Mutating a nanobody against a Bacillota toxin

The target is a toxin from Bacillota, possibly a single domain of a larger protein. Its site is a mostly helical surface with a few adjoining loops, and the binder is a nanobody of 122 residues.

Target sequence: MMAESVLIMNVITDKLRGKYLLRIKTLVSSDINGEHFTMVRTKKNIDFMYEYGLSIEDVKNIILNLSTEDCFSGPENDRDLSYEGWIFKFSPMFENVKLYIKIRVESSEKSVCLSVHEFGKYDEVK

Starting nanobody: QVQLVESGGGVVQAGGSLRLSCAASGSIYAIIRMAWYRQAPGNVRRLVAAIYPEINLTNYEDSVRGRFTISRDNAENTVSLQMNSLKPEDTAIYYCNVLYVIDPGLRVEESWGQGTQVTVSS

Co-folded model of the target and the binder:
Amino acid sequence: MMAESVLIMNVITDKLRGKYLLRIKTLVSSDINGEHFTMVRTKKNIDFMYEYGLSIEDVKNIILNLSTEDCFSGPENDRDLSYEGWIFKFSPMFENVKLYIKIRVESSEKSVCLSVHEFGKYDEVK
Amino acid sequence: QVQLVESGGGVVQAGGSLRLSCAASGSIYAIIRMAWYRQAPGNVRRLVAAIYPEINLTNYEDSVRGRFTISRDNAENTVSLQMNSLKPEDTAIYYCNVLYVIDPGLRVEESWGQGTQVTVSS
């Protein structure tokens, strides 16, 4: 009974993560000038981009290469309740480095990369 | 891998119309984008029109907006391009392109058709 309930919840969670990841990829692919995708310009995100010589287009490509197996958290509400949408967290490999990526998917057909940097660098990863 | 077969190209007088069709076959879990590109001799391949089913979005190159219409048949995995008011400048090889995922892991794949010639004579 408990093992069956856990398996059912895992299937539901996996389907929901797959649905939203497909939506994230579609929003990233359709974006031209930030209307469907943006990255927050925090110091951490900017430092990551400078360290690896990456453009916003490179960040988009990293997101397009995400798989559902990279997703380790979500859907979750944003801790700041002034933002609507679902939070998802991913730990993909990029050039032999494990990354931490956090994305908010909003009901306004927009996706926001809140975090992109090395996994574990800032001790805020769960 | 998904195979794409274009049809509907040909020779037409300026001001005329053509309808291109592209049928996708193979394993598709979900479609991110279906698109038409074109390439005139000596030029790079350029996007003409795109459709993004998951967000109900269509995009057009400025020079074809209002003259071309992209549409999709969900049941057949077919994308079409209705081309009206054709001009000699529209002469090109037209390529179907599909950006898709093959399984629930959402690994993105891209497929291209072999192209179909459109020639608009004045």
């Amino acid at each position: 009974m408990m093992a069956e309930s856990v398996l059912i919840m895992n299937v539901i969670t996996d389907k929901l993560r797959g649905k939203y990841l497909l939506r994230i990829k579609t929003l990233v692919s359709s974006d031209i000038n930030g209307e469907h995708f943006t990255m927050v310009r925090t110091k951490k995100n900017i430092d990551f981009m400078y360290e690896y010589g990456l453009s916003i287009e490179d960040v988009k490509n990293i997101i397009l290469n995400l798989s559902t197996e990279d997703c380790f958290s979500g859907p979750e509400n944003d801790r700041d309740l002034s933002y609507e949408g679902w939070i998802f967290k991913f730990s993909p490999m990029f050039e032999n480095v494990k990354l931490y990526i956090k994305i908010r998917v909003e009901s306004s057909e927009k996706s926001v990369c809140l975090s992109v940097h090395e996994f574990g660098k800032y001790d805020e990863v769960k | 891998q998904v195979q794409l077969v274009e049809s509907g190209g040909g020779v037409v007088q300026a001001g005329g119309s053509l309808r291109l069709s592209c049928a996708a076959s193979g394993s598709i879990y979900a479609i991110i984008r279906m698109a038409w590109y074109r390439q005139a001799p000596g030029n790079v391949r350029r996007l003409v029109a795109a459709i993004y089913p998951e967000i109900n979005l269509t995009n057009y190159e400025d020079s074809v907006r209002g003259r071309f219409t992209i549409s999709r048949d969900n049941a057949e995995n077919t994308v079409s391009l209705q081309m009206n008011s054709l001009k000699p400048e529209d002469t090109a090889i037209y390529y179907c392109n599909v950006l898709y995922v093959i399984d629930p892991g959402l690994r993105v794949e891209e497929s291209w058709g072999q192209g179909t010639q459109v020639t608009v004579s004045s």

Residues are numbered sequentially along each chain, not by an antibody scheme. At the start, the binder's CDR1 and CDR2 lie along the target helix bearing L22, T26 and S30, while CDR3 reaches from that helix to target T68. All structures here are computed, as is every verdict on whether a mutation helps, harms or preserves binding; nothing is measured. Each variant is made from the baseline, the best design so far, and replaces it only by outscoring it.

1. The mutation I32→T, in CDR1, is predicted to impair binding severely. In the baseline, binder I32 rests against target T26, but the variant cannot be placed on the target with confidence. Threonine keeps the branched shape of isoleucine while being smaller and more polar, which suggests that this spot needs a substantial nonpolar side chain.

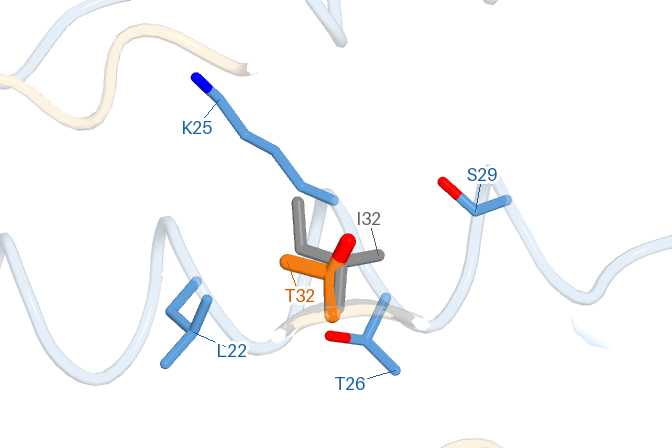
Binder I32→T, overlaid on the baseline pose near target L22, K25, T26 and S29, with the old side chain gray, the new one orange and target residues blue. In every panel, a dashed line is a polar contact in that particular model; the text counts only contacts that most of the models share.

2. With Y52→W in CDR2, predicted affinity is lower. Tyrosine lies across target T26, S29 and S30 and donates a hydrogen bond to the backbone of S29. Tryptophan covers the same residues and also hydrogen-bonds to S29, though the bond is no longer assigned to the backbone. The contacts hardly explain the loss; the bulkier ring may simply fit these small residues less well.

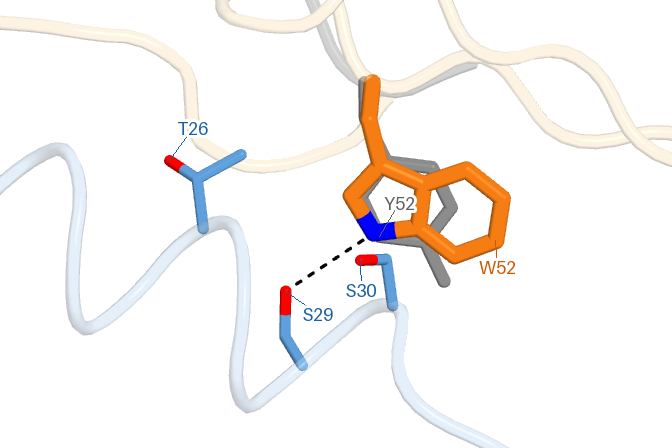
Binder Y52→W beside target T26, S29 and S30.

3. A variant combining L57→Y in CDR2 with L106→G in CDR3 scores below the baseline. Binder L57 only grazes target S30 and H36, whereas tyrosine presses against both and hydrogen-bonds to E35. Glycine at 106 keeps the backbone hydrogen bond to target K25 but gives up leucine's contacts with G18, L21, L22 and T68. Binder P104 also loses its backbone hydrogen bond to T68. The cost cannot be divided between the mutations from this variant alone.

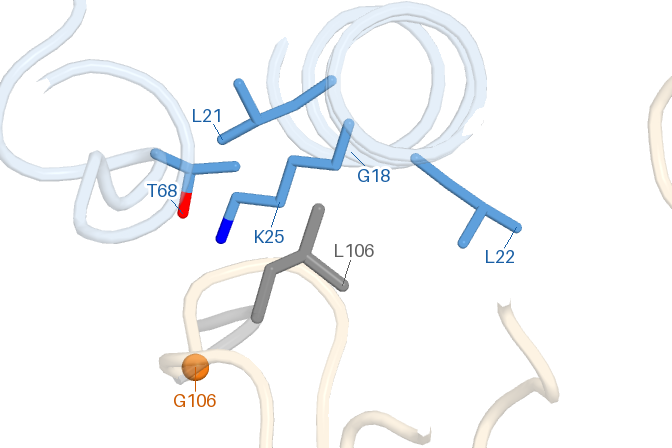
Binder L106→G with target G18, L21, L22, K25 and T68.

4. Together, Y52→Q and I55→K make the nanobody far less likely to bind, by the model. These CDR2 positions normally cover target T26, with Y52 extending to S29 and S30, and I55 to L27. The variant has no reliable binding pose. Replacing a ring and a hydrocarbon with flexible polar chains probably strips the helix of its cover, although either mutation might be responsible.

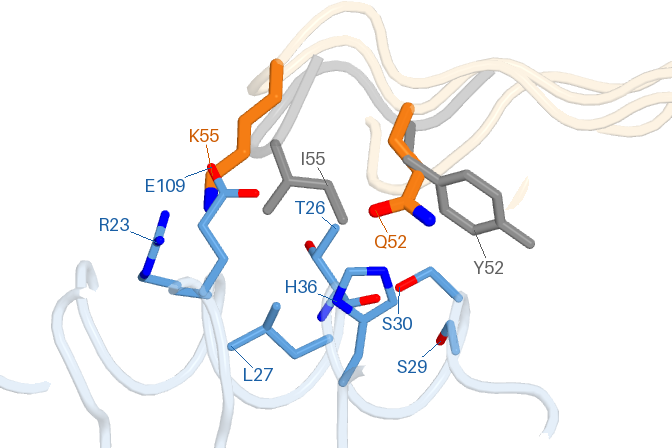
Binder Y52→Q and I55→K, overlaid on the baseline pose near target R23, T26, L27, S29 and S30.

5. The pairing of I55→F in CDR2 with G105→R in CDR3 is computed to be highly unfavorable. In the baseline, I55 fits against target T26 and L27, and G105 brushes L66, S67 and T68. Both replacements add bulk, and the model no longer settles on a complex, so no new contacts are available to show which is at fault.

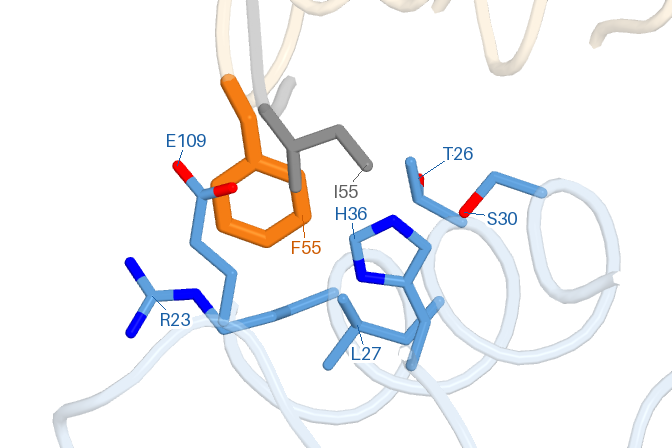
Binder I55→F among target R23, T26, L27, S30 and H36.

6. Predicted affinity falls sharply with L106→D. The CDR3 leucine occupies a largely nonpolar patch formed by target G18, L21, L22 and T68, and with aspartate there the pose becomes uncertain. Variant 3 removed this leucine and still docked, so the likelier problem is the cost of burying a negative charge against hydrocarbon.

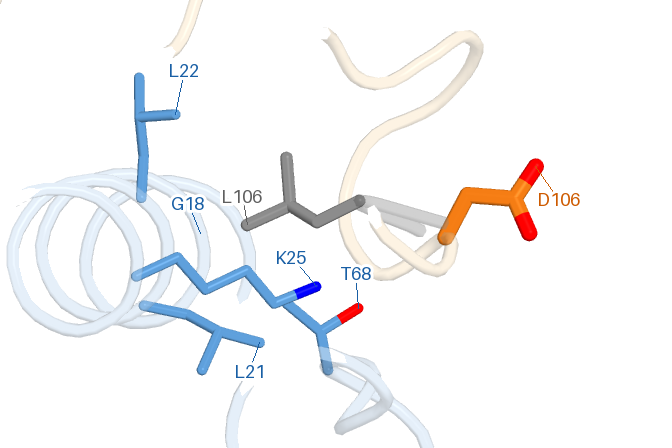
Binder L106→D facing target G18, L21, L22, K25 and T68.

7. The double mutation I32→K and I55→Y scores far below the baseline. Both binder isoleucines normally touch target T26, and I55 also meets L27; without them, no dependable pose emerges. A charge at 32 or a large ring at 55 could each disturb this close fit. The result agrees with variants 1 and 5 but isolates neither position.

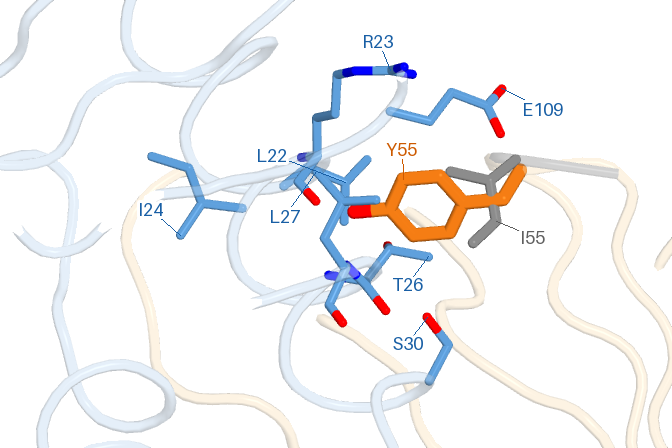
Binder I55→Y, overlaid on the baseline pose near target L22, R23, T26, L27 and S30.

8. On its own, G105→R is predicted to improve binding greatly. Where glycine only skimmed target L66, S67 and T68, arginine lies against E69, and binder L57 now settles against target H36. A long, positive side chain plausibly suits the acidic E69. The result also points to I55→F as the liability in variant 5. This variant becomes the baseline.

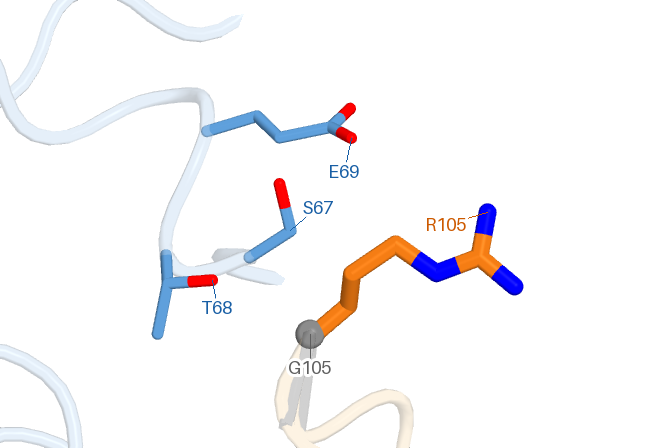
Binder G105→R next to target S67, T68 and E69.

9. Adding L57→G in CDR2 and E110→R in CDR3 gives a higher predicted affinity. Position 57 loses its contact with target H36, and position 110 has no lasting contact before or after. The gains appear elsewhere: binder N59 hydrogen-bonds to the backbone of target S30 and touches target I32, while binder R107 forms a salt bridge with E69. The effect thus seems indirect, perhaps through loops that settle differently, and cannot be credited to either mutation alone. Both enter the baseline.

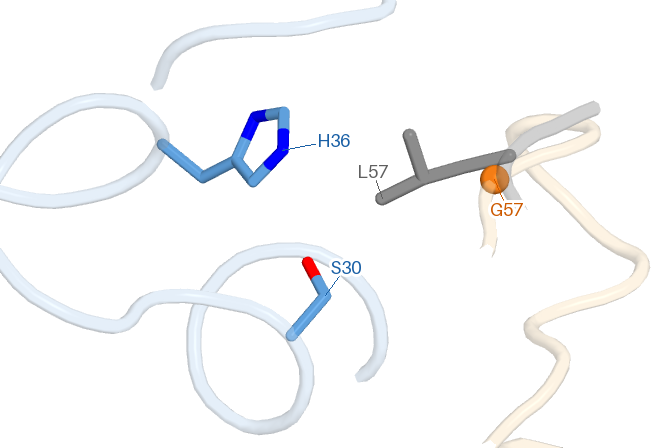
Binder L57→G near target S30 and H36.

10. The variant with E54→G and R105→G is much less likely to bind, by the model. In the baseline, E54 of CDR2 lies against target L22 and T26, while R105 touches E69 and shares a backbone-to-backbone hydrogen bond with T68. With both side chains gone, the model finds no convincing complex. Undoing the gain of variant 8 probably contributes, but earlier designs docked with G105, so losing E54 may matter too.

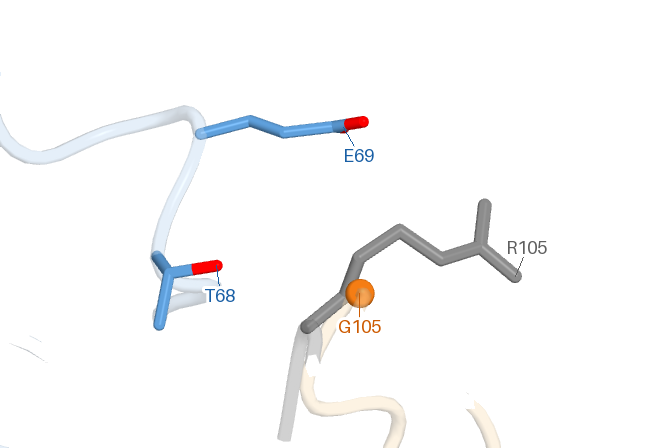
Binder R105→G, overlaid on the baseline pose near target T68 and E69.

11. The CDR3 mutation P104→S leaves predicted affinity about the same. Proline makes a backbone hydrogen bond to target T68, whereas serine only just reaches that residue, and the salt bridge from binder R107 to E69 disappears. Neither interaction appears essential here. With nothing gained, the baseline keeps P104.

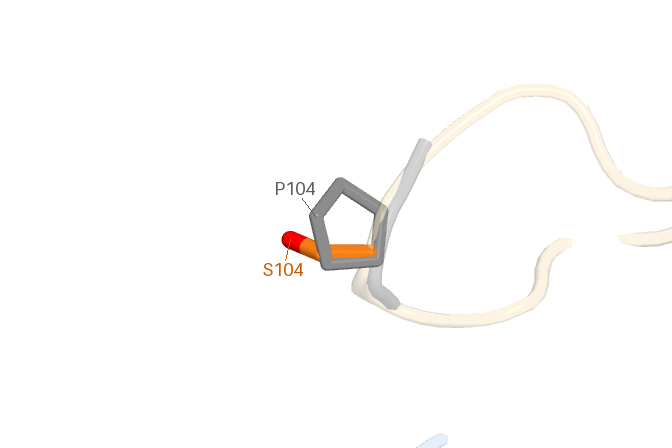
Binder P104→S, with no target residue close enough to be drawn.

12. Made alone, L106→G scores about level with the baseline. Contacts with target G18, L21, L22 and T68 vanish, but the backbone hydrogen bond to K25 survives. Binder R107 loses its salt bridge and binder V108 leaves target L64, while binder E54 gains a salt bridge with R23, which may compensate. The leucine side chain is apparently dispensable in this setting. That casts some suspicion on L57→Y in variant 3, although the baseline was different then. L106 is retained.

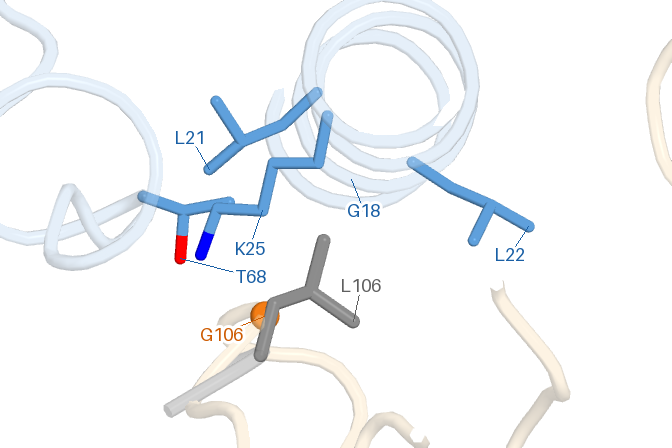
Binder L106→G against target G18, L21, L22, K25 and T68.

13. Combining Y52→W with N59→L, both in CDR2, is computed to be unfavorable. Tryptophan again covers target T26, S29 and S30 and hydrogen-bonds to S29. Leucine cannot make asparagine's hydrogen bond to the S30 backbone and has only marginal contact with target I32. Meanwhile binder I32 picks up target L22, and binder I55 loses L27. Since Y52→W was already a setback alone, the separate cost of N59→L is uncertain.

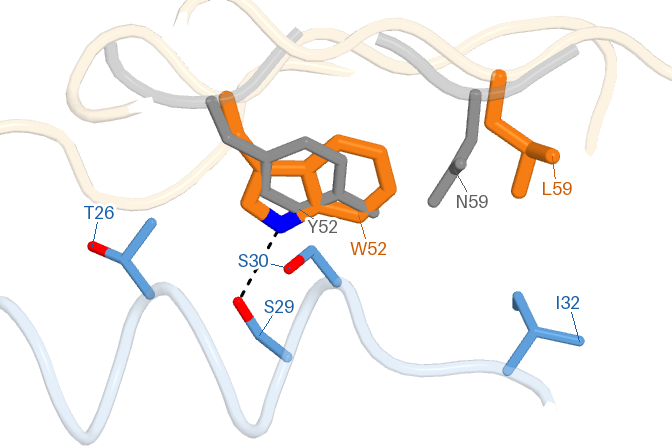
Binder Y52→W and N59→L with target T26, S29, S30 and I32.

14. The mutation R107→S, in CDR3, is predicted to impair binding greatly. Arginine lies against target S67 and pairs with E69, whereas the short serine holds no contact with the target. The lost salt bridge is an incomplete explanation, since variants 11 and 12 shed it at no evident cost. Arginine may also matter through its contact with S67, its general attraction to E69 or its effect on loop shape.

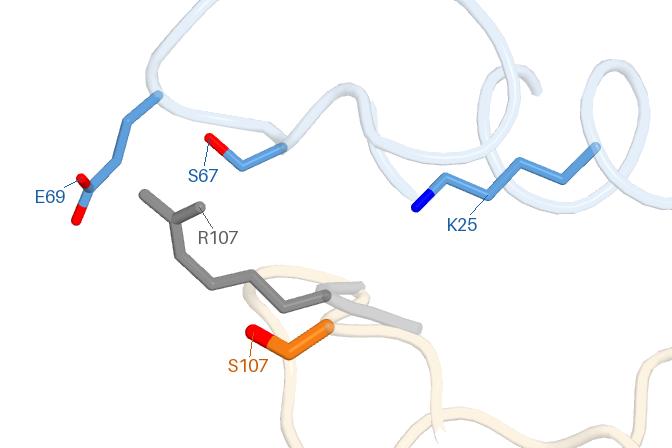
Binder R107→S near target K25, S67 and E69.

15. With E54→D and L106→M, the nanobody is more likely to bind, by the model. Aspartate keeps glutamate's contacts with target L22 and T26 and engages R23 through close contact, a backbone hydrogen bond and a salt bridge. Methionine preserves the contacts with G18, L21 and L22 and the backbone hydrogen bond to K25, but not the contact with T68. Binder R107 loses its salt bridge to E69. The shorter acid's fit with R23 is an attractive explanation, though the mutations are not tested apart. Both join the baseline.

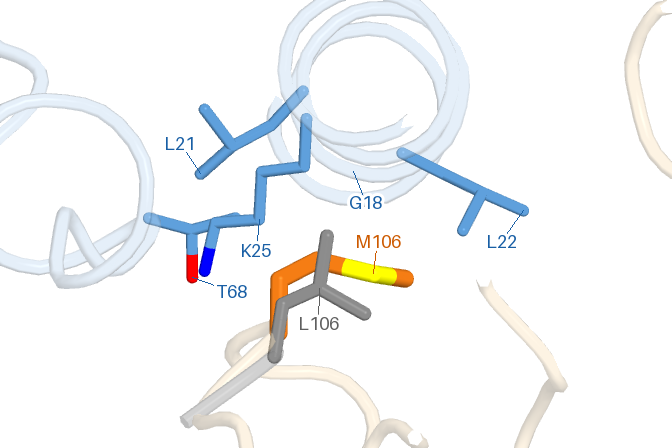
Binder L106→M alongside target G18, L21, L22, K25 and T68.

16. Predicted affinity is lower after L99→V in CDR3. Leucine reaches target L64, but valine, a carbon shorter, does not, and binder I32 also loses its contact with target T26. The longer side chain probably both supplies a hydrophobic contact and helps hold CDR1 in place.

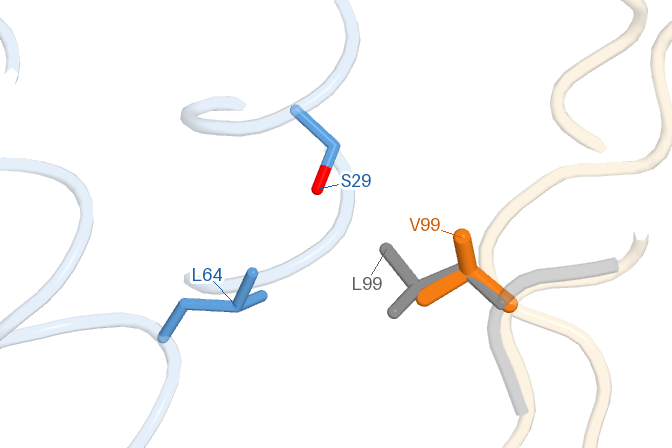
Binder L99→V near target S29 and L64.

17. A variant carrying both I55→L and L99→V scores far below the baseline. Leucine at 55 keeps target T26 and L27 and adds R23, but neighboring binder D54 loses its close fit with L22 and R23. As before, V99 falls short of L64 and binder I32 leaves T26. Because the drop exceeds that for L99→V alone, I55→L appears to add its own cost, perhaps because its different branching displaces D54. The baseline stands.

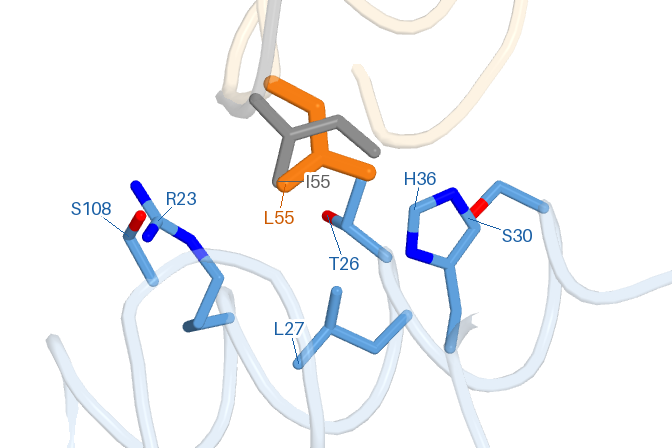
Binder I55→L among target R23, T26, L27, S30 and H36.

The best design overall is variant 15, which carries E54→D, L57→G, G105→R, L106→M and E110→R. Its predicted affinity is far higher than that of the starting nanobody, and its interface is modelled with confidence.

Final sequence: QVQLVESGGGVVQAGGSLRLSCAASGSIYAIIRMAWYRQAPGNVRRLVAAIYPDINGTNYEDSVRGRFTISRDNAENTVSLQMNSLKPEDTAIYYCNVLYVIDPRMRVERSWGQGTQVTVSS

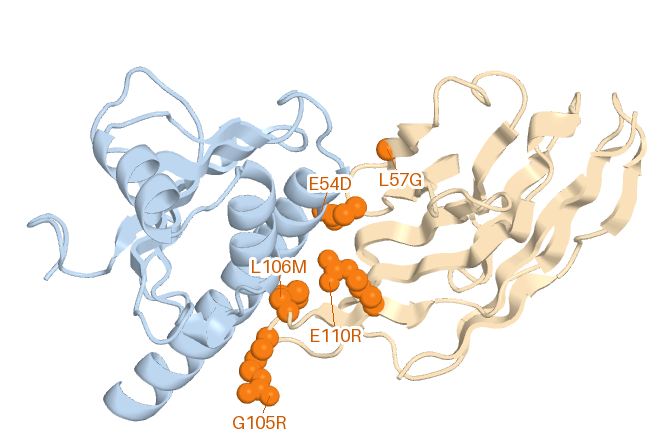
The final complex, with the target pale blue, the binder pale orange and the side chains that differ from the start as orange spheres.

The predictions favor a binder that covers the helix around target T26 with closely fitted, mostly nonpolar side chains: isoleucine at binder positions 32 and 55, and tyrosine at 52 to hydrogen-bond with the S29 backbone. Binder A30 meets target L22, and N59 bonds to the S30 backbone. Target L64 calls for the reach of leucine at binder position 99 and is also touched by binder V108. Position 106 bonds to target K25 through its backbone and accepts leucine, methionine or even glycine.

Around this core, the model favors complementary charges. Binder D54 pairs with target R23, and R105, the clearest single gain, forms a salt bridge with E69 in the final design. R107 is worth keeping even without a steady salt bridge, and G57 and R110 are favored as a pair. The predictions argue against threonine at binder position 32, tryptophan at 52, aspartate at 106 and shortening 99 or 107. They also discourage replacing I55, even with leucine, although every such mutation was made alongside another.